# Substitutions in a nanobody against a Mesorhizobium glycosyltransferase

The surface this nanobody covers pairs a charged helix and the loop that follows it with a strand bearing an aromatic side chain. It belongs to a glycosyltransferase family 2 protein from an unclassified Mesorhizobium.

Target sequence: MTEASVVICADTLDRWDDLNAAIASVRRQTCPAREIILVVDNDEALLERARREIEGVFVTPNTNVRGLCGGRTTGAGLASAPVVAFLDDDAIADERWLDELLMPYAHPRVLGVGGRLEPLRRKPRPWWFLC

Starting nanobody: QVQLQESGGGLVQAGDSLRLSCAASGRTSLIIAMGWFRQAPGKEREFVAGIFKPGDITHYADFVKGRFTISRDNVKNTVYLQMNSLKPEDTAVYYCAARLRYSEDFDESEFSYWGQGTQVTVSS

Folding the sequences together gives this model.
Amino acid sequence: MTEASVVICADTLDRWDDLNAAIASVRRQTCPAREIILVVDNDEALLERARREIEGVFVTPNTNVRGLCGGRTTGAGLASAPVVAFLDDDAIADERWLDELLMPYAHPRVLGVGGRLEPLRRKPRPWWFLC
Amino acid sequence: QVQLQESGGGLVQAGDSLRLSCAASGRTSLIIAMGWFRQAPGKEREFVAGIFKPGDITHYADFVKGRFTISRDNVKNTVYLQMNSLKPEDTAVYYCAARLRYSEDFDESEFSYWGQGTQVTVSS
């Protein structure tokens, strides 16, 4: 029932291999992500290459202020799941990352209906940490 | 590694409705979008409608004019095309297609997997 959209922000081809490893770690999750959204911040070459080469990921340019905060805002705005999880483009998520992240939302009160969600930060930053 | 199977085509009268289905199997987790194309005799295959994975965002060709609705059932990995107010000019073979990469272009070259097609015939 409770699902997460995973948002990855990237701004450089220099971390292309790291970016693909990060995406692969999301695909290996024991609790599948509803969707993976890649937000590319101010790098047309990265945007074009990602759209050409990366499968199963929604790739979009940052449409907000330049930088990580704007990129996360863009991704969160596109997310369709009740929880938005952020992963850095050079991070590898443990295979149970989403499963552990979503544990608090198994309780009906934490499904995010009509309220603020304030999960505790431990590993990759949760959706509420935009800036 | 994605297989697509259309169903629901047939012969109907002008003004009737028809619902097409497209069931996806195989590596469906990599599908980023699915859509419908059609090809009438002697014409180029043309885009009809598409649906993208994030938020079930839909797109329609201009000739649809609100008559068709695309929808998705993620549990069944099936996409539907509800066609209302059918006209004789809607007569065509309707193809389901799937793509694994995002692109702003709805050209058929962006779709990697195709069904065999289902015939829709609308008589006057």
């Amino acid at each position: 029932m409770t699902e997460a959209s995973v948002v990855i922000c990237a701004d450089t081809l220099d971390r292309w291999d790291d970016l693909n490893a990060a995406i692969a770690s999301v695909r290996r999750q024991t609790c599948p992500a509803r969707e993976i959204i890649l937000v590319v911040d101010n790098d047309e070459a990265l945007l074009e290459r990602a759209r050409r080469e990366i499968e199963g990921v929604f790739v979009t340019p940052n449409t907000n202020v330049r930088g990580l905060c704007g990129g996360r805002t863009t991704g969160a705005g596109l997310a369709s799941a009740p929880v938005v999880a952020f992963l850095d483009d050079d991070a590898i998520a443990d295979e149970r990352w989403l499963d552990e992240l979503l544990m608090p939302y198994a309780h009906p009160r934490v499904l995010g209906v009509g309220g603020r969600l304030e999960p505790l930060r431990r590993k990759p930053r949760p959706w509420w940490f935009l800036c | 590694q994605v297989q697509l199977q259309e169903s629901g085509g047939g012969l109907v009268q002008a003004g009737d409705s028809l619902r097409l289905s497209c069931a996806a199997s195989g590596r469906t987790s990599l599908i980023i979008a699915m859509g419908w194309f059609r090809q009438a005799p002697g014409k180029e295959r043309e885009f009809v409608a598409g649906i993208f994975k994030p938020g079930d965002i839909t797109h329609y060709a201009d000739f649809v004019k609100g008559r068709f609705t695309i929808s998705r059932d993620n549990v069944k990995n099936t996409v539907y095309l509800q066609m209302n107010s059918l006209k004789p000019e809607d007569t065509a073979v309707y193809y389901c297609a799937a793509r694994l990469r995002y692109s702003e272009d709805f050209d058929e070259s962006e779709f990697s997997y195709w069904g065999q097609g289902t015939q829709v015939t609308v008589s006057s």

All structures and binding changes here are computed predictions for each variant, not measurements. Numbering is sequential along each chain and follows no antibody scheme.

At the start, binder Ile32 (CDR1), Pro54 (CDR2) and Tyr102 (CDR3) gather around target Phe58. Binder Leu100 makes a backbone hydrogen bond with target Gly56, and binder Glu104 forms a salt bridge with target Arg51. Each mutant is built on, and compared with, the best design so far, called the incumbent.

## R101Y

Binder Arg101, in CDR3, hydrogen-bonds to the backbone of target Arg52 and lies against Arg52, Glu53 and Glu55. The R101Y mutant's predicted affinity sinks far below the incumbent's. No reliable complex emerges, perhaps because a rigid, neutral ring cannot replace a flexible cation on this polar surface.

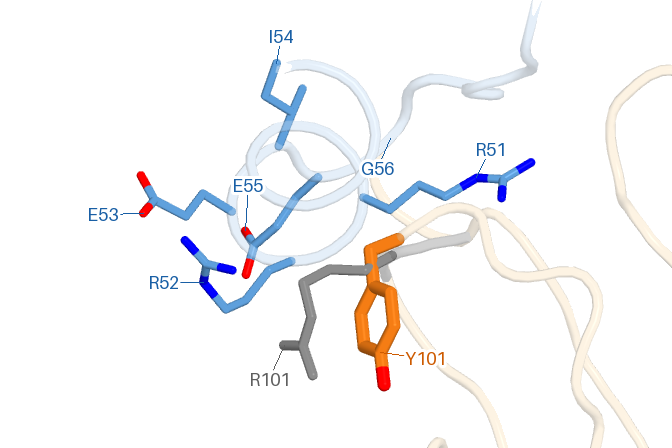
R101Y overlaid on the incumbent's pose near target Arg52 and Glu55, with the old side chain gray, the new one orange and target residues blue. Here and below, any dashes link polar atoms that lie close in one sampled model; the text goes by what most predictions agree on, which may be fewer bonds.

## I32L/P54N/R101Q

Binder Ile32 touches target Val57 and Phe58, Pro54 shares that ring, and Arg101 lies along target Arg52. Introducing all three substitutions is predicted to lower binding sharply. The binder's placement becomes uncertain, and no single change can be blamed.

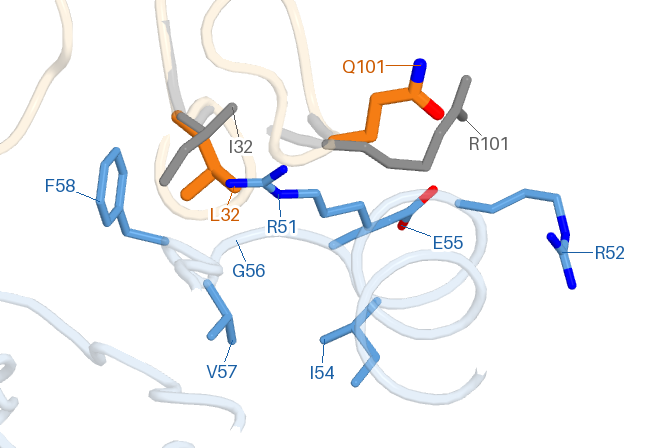
R101Q and I32L overlaid on the incumbent's pose, near target Arg52, Val57 and Phe58.

## D56G

Binder Asp56, in CDR2, has no lasting contact with the target. Carrying D56G, the nanobody is expected to bind more strongly, and it becomes the incumbent.

The glycine makes no contact either, but binder Phe52 now meets target Phe58, Lys53 hydrogen-bonds to the backbone of target Arg34, and Ile32 reaches target Gly56. Binder Arg101 leaves target Glu53. Glycine's backbone freedom may let CDR2 settle more closely.

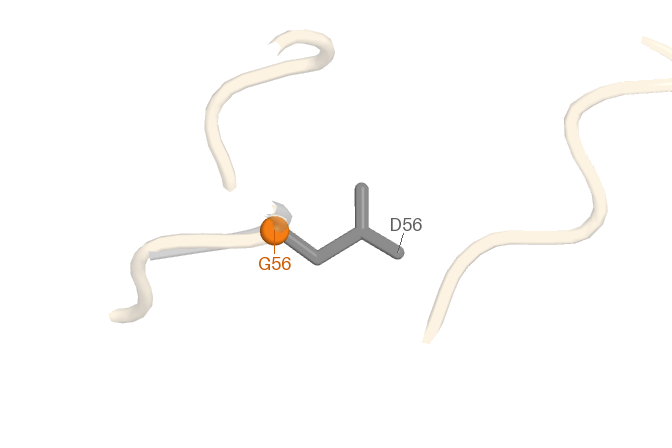
D56G with the two binders superimposed and no target residue near enough to draw.

## R101I

In the incumbent, binder Arg101 forms a salt bridge with target Glu55. The R101I mutant's computed affinity falls far below the incumbent's. Its pose is unresolved; a short, branched hydrocarbon probably suits these charged surroundings poorly.

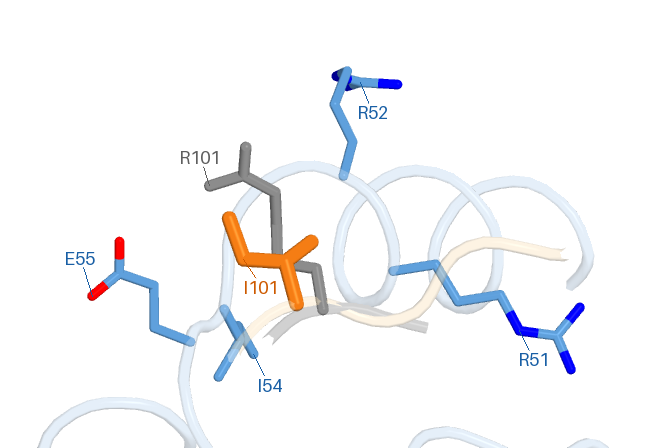
R101I beside target Arg51, Arg52 and Glu55.

## I32L/K53E/G55P

Binder Ile32 touches target Gly56, Val57 and Phe58. In CDR2, Lys53 bonds to the backbone of target Arg34 and rests on Glu35, while binder Gly55 shares a backbone hydrogen bond with target Leu78. Introducing I32L/K53E/G55P is predicted to weaken binding greatly.

The leucine misses Phe58, and the proline, which has no amide hydrogen, loses Leu78. The glutamate pairs with Arg34 but brings a like charge close to Glu35. Any of these changes could contribute.

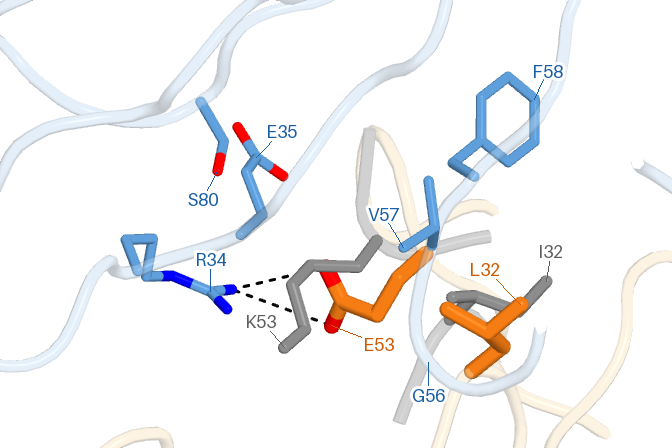
I32L and K53E with target Arg34, Glu35 and Phe58.

## L30Y/F52T/G55I

Binder Leu30, in CDR1, touches target Gly56, while Phe52 rests on target Phe58 and Gly55 bonds to target Leu78. With L30Y/F52T/G55I, the nanobody is modelled as a weaker binder than the incumbent.

The tyrosine adds contacts with target Arg27 and Glu55, but the threonine loses Phe58 and the isoleucine only grazes Leu78. Binder Lys53 also loses its contacts. The CDR2 losses seem to outweigh the CDR1 gain.

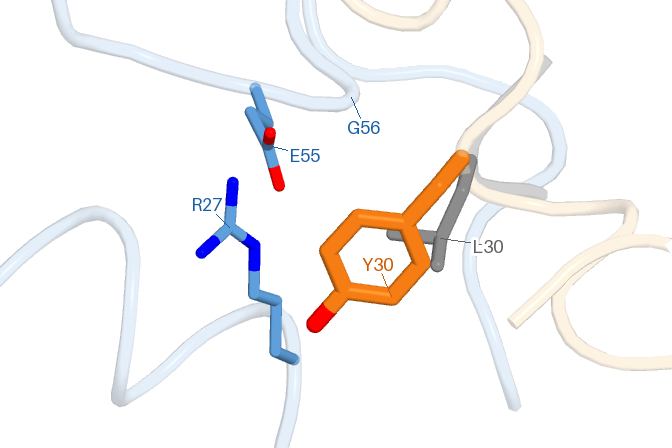
L30Y with target Arg27, Glu55 and Gly56.

## R101Y on the D56G background

Tyrosine again replaces binder Arg101, which here pairs with target Glu55. The mutant's predicted affinity drops far below the incumbent's. Again no dependable pose is found, suggesting that the altered CDR2 cannot make up for the arginine.

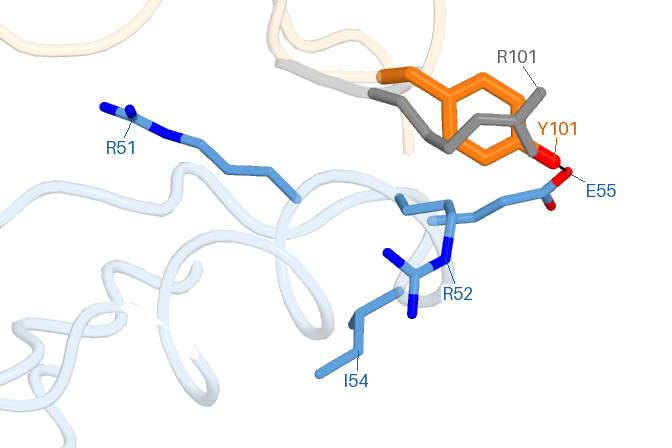
R101Y beside target Arg51, Arg52 and Glu55.

## P54Y

Binder Pro54 nestles among target Ile37, Phe58 and Leu78. Introducing P54Y is expected to lower binding steeply. The nanobody cannot be placed with confidence, plausibly because tyrosine is too large for this hydrophobic patch.

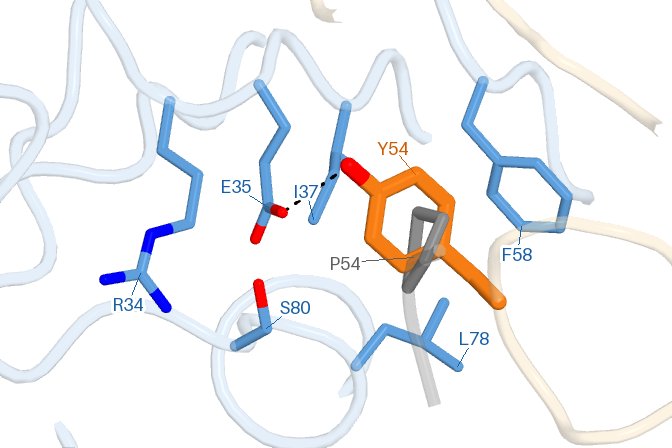
P54Y with target Ile37, Phe58 and Leu78.

## P54A

Alanine now replaces the same proline at target Ile37, Phe58 and Leu78. Carrying P54A, the nanobody is predicted to be a far stronger binder, and D56G/P54A becomes the incumbent.

The alanine keeps Ile37 and Phe58 and gives up Leu78, so added contacts do not explain the gain. A smaller residue without proline's backbone constraint may fit with less strain.

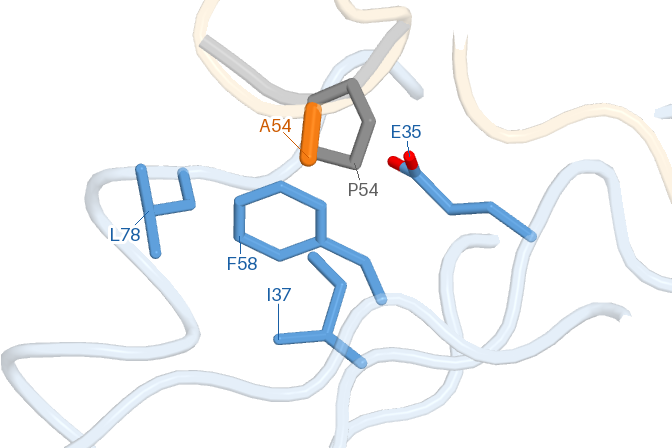
P54A with target Ile37, Phe58 and Leu78.

## M34V/F52Y/A54V

Binder Met34, in CDR1, makes no steady target contact; Phe52 touches target Phe58, and Ala54 touches target Ile37 and Phe58. This mutant's modelled affinity lies far below the incumbent's.

The tyrosine keeps Phe58, and binder Val34 stays off the target. Binder Val54 spreads onto target Glu35 and Leu78, while the Gly55 hydrogen bond to Leu78 and the Lys53 contact with Glu35 disappear. Branching at position 54 may displace CDR2, although that substitution is not isolated.

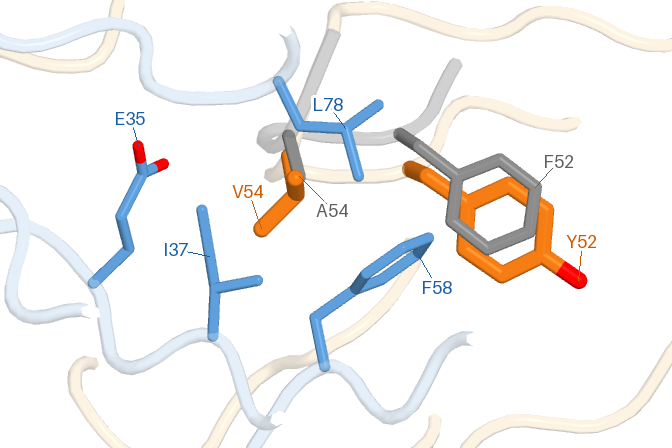
A54V and F52Y with target Glu35, Ile37, Phe58 and Leu78.

## F52Y/A54Y/L100Y

Binder Phe52 and Ala54 both meet target Phe58, while Leu100 touches target Glu55 and bonds to target Gly56. Introducing three tyrosines is computed to reduce binding severely. No trustworthy pose results, and the earlier P54Y mutant makes bulk at position 54 a likely contributor.

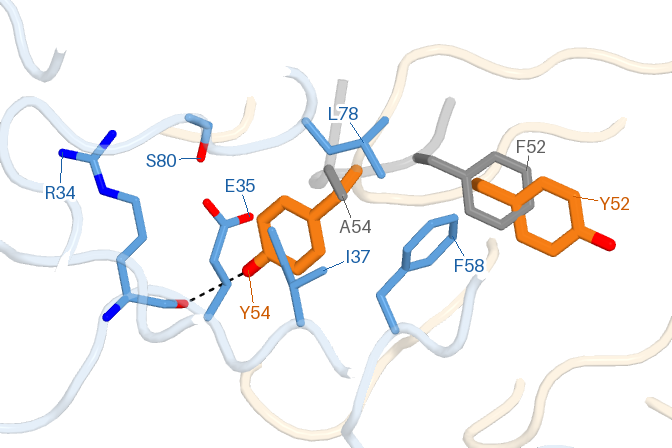
A54Y and F52Y with target Ile37, Phe58 and Leu78.

## I32L/K53E/G55A

Binder Ile32 spans target Gly56 to Phe58, Lys53 meets target Arg34 and Glu35, and Gly55 bonds to target Leu78. With these substitutions, the nanobody is expected to bind far more weakly than the incumbent. Its pose is uncertain. Since this combination suffers with alanine as well as proline at position 55, proline alone is unlikely to explain the earlier loss.

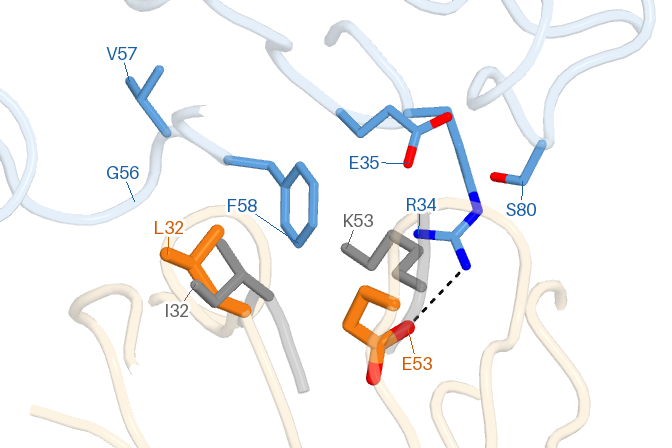
I32L and K53E near target Arg34, Glu35, Val57 and Phe58.

## F52Y

Binder Phe52, resting on target Phe58, now changes alone. The F52Y mutant's predicted affinity stays about level with that of the incumbent, which is retained. The ring contact persists and the hydroxyl appears tolerated, pointing to the other substitutions as the cause of the earlier losses involving F52Y.

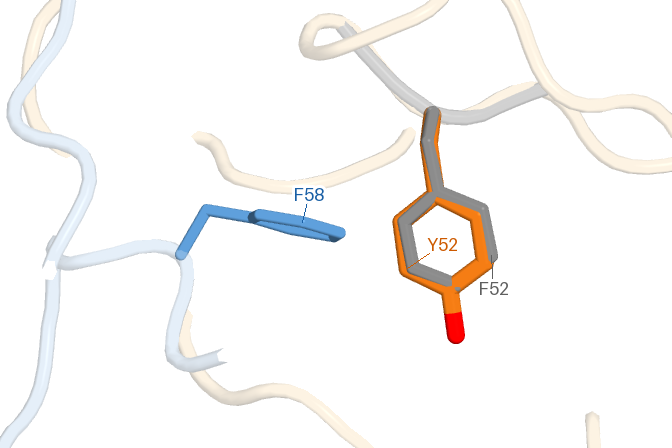
F52Y beside target Phe58.

## M34V/A54V/F106W

Binder Ala54 touches target Ile37 and Phe58, whereas Met34 and CDR3's Phe106 have no steady target partner. Introducing M34V/A54V/F106W is predicted to lower binding greatly.

Of the new residues only Val54 meets the target, and the same Gly55 and Lys53 contacts vanish as before. Crowding by Val54 is plausible, but M34V is present in both mutants and cannot be excluded.

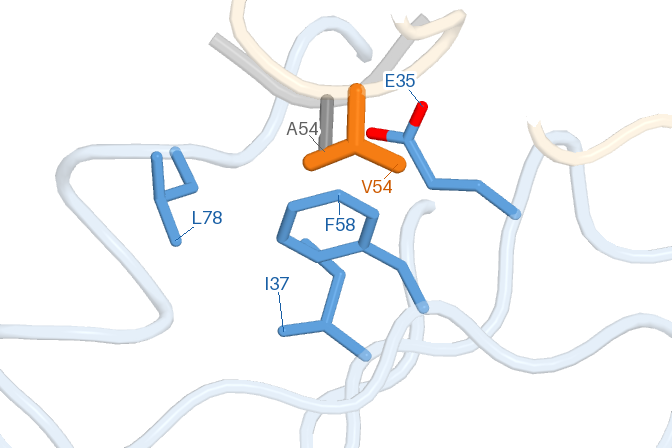
A54V with target Glu35, Ile37, Phe58 and Leu78.

## M34T/F52Y/R99M

Binder Phe52 touches target Phe58; Met34 and CDR3's Arg99 make no lasting target contact. Carrying M34T/F52Y/R99M, the nanobody is modelled as a stronger binder and becomes the incumbent.

The tyrosine keeps Phe58, and the other new residues stay off the target. Binder Glu104 regains its salt bridge with target Arg51, while Leu100 and Arg101 release target Glu55. Because F52Y alone changes little, M34T, R99M or both may help indirectly by repositioning CDR3.

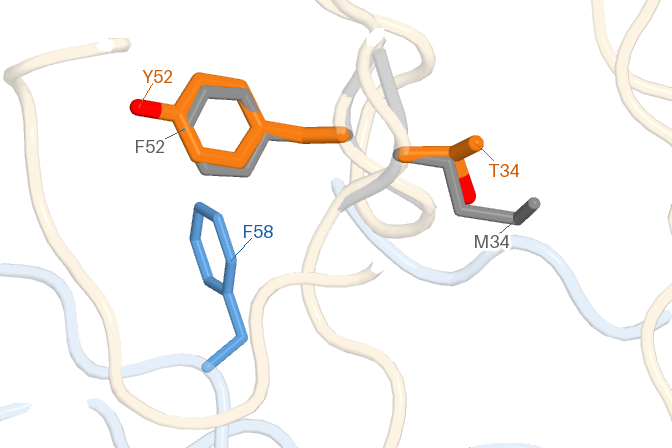
F52Y and M34T with target Phe58.

## K53G

Binder Lys53 bonds to the backbone of target Arg34 and lies against Glu35. The K53G mutant's predicted affinity falls below the incumbent's. The glycine merely brushes target Glu35 and Ser80, so the missing lysine contacts probably account for the loss, even though binder Arg101 recovers its salt bridge with target Glu55.

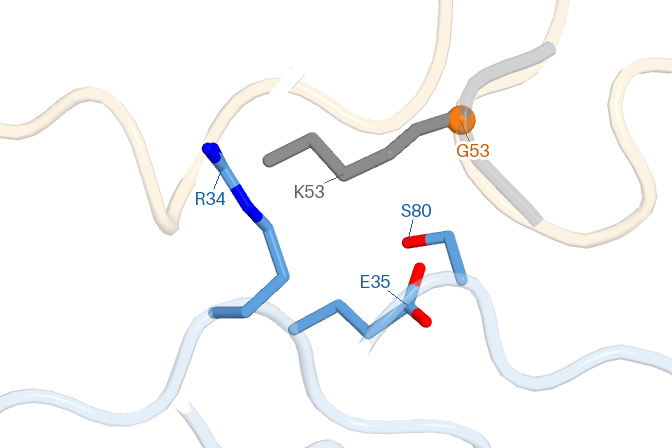
K53G with target Arg34, Glu35 and Ser80.

## M34T/F52Y/P54A/D56G/R99M

The best design carries these five substitutions. It has a confidently modelled interface and is predicted to bind far more strongly than the starting nanobody.

Final sequence: QVQLQESGGGLVQAGDSLRLSCAASGRTSLIIATGWFRQAPGKEREFVAGIYKAGGITHYADFVKGRFTISRDNVKNTVYLQMNSLKPEDTAVYYCAAMLRYSEDFDESEFSYWGQGTQVTVSS

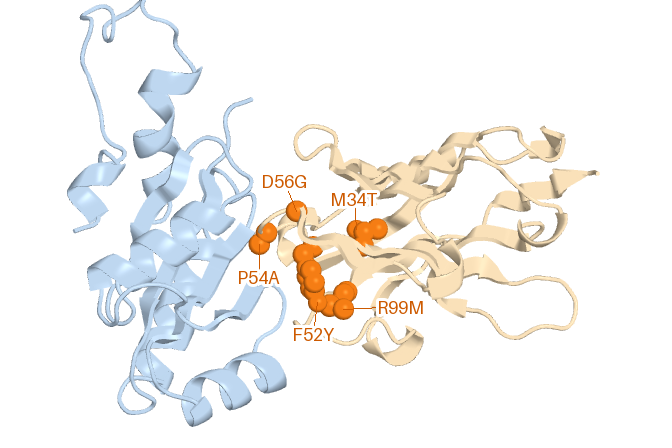
The final complex, with the target pale blue, the binder pale orange and side chains that differ from the start as orange spheres.

## What this target wants from a binder

The predictions favor a hydrophobic cluster around target Phe58, made of binder Ile32, Tyr102, phenylalanine or tyrosine at 52, and a small alanine at 54. Beside it, they favor binder Lys53 and Gly55, which hydrogen-bond to the target backbone at Arg34 and Leu78, with glycine at binder position 56.

In CDR3, the preferred design bonds Leu100 to target Gly56, lays Arg101 along target Arg51 and Arg52, and pairs Glu104 with Arg51. Arginine is favored at 101, although its salt bridge to target Glu55 appears dispensable.

The predictions disfavor tyrosine or isoleucine at binder position 101, tyrosine at 54 and removal of the Lys53 side chain. Combined substitutions also cast doubt on valine at 54, on I32L with K53E, and on replacing Gly55. Residues that never touch the target deserve attention too, since they may position the loops that do.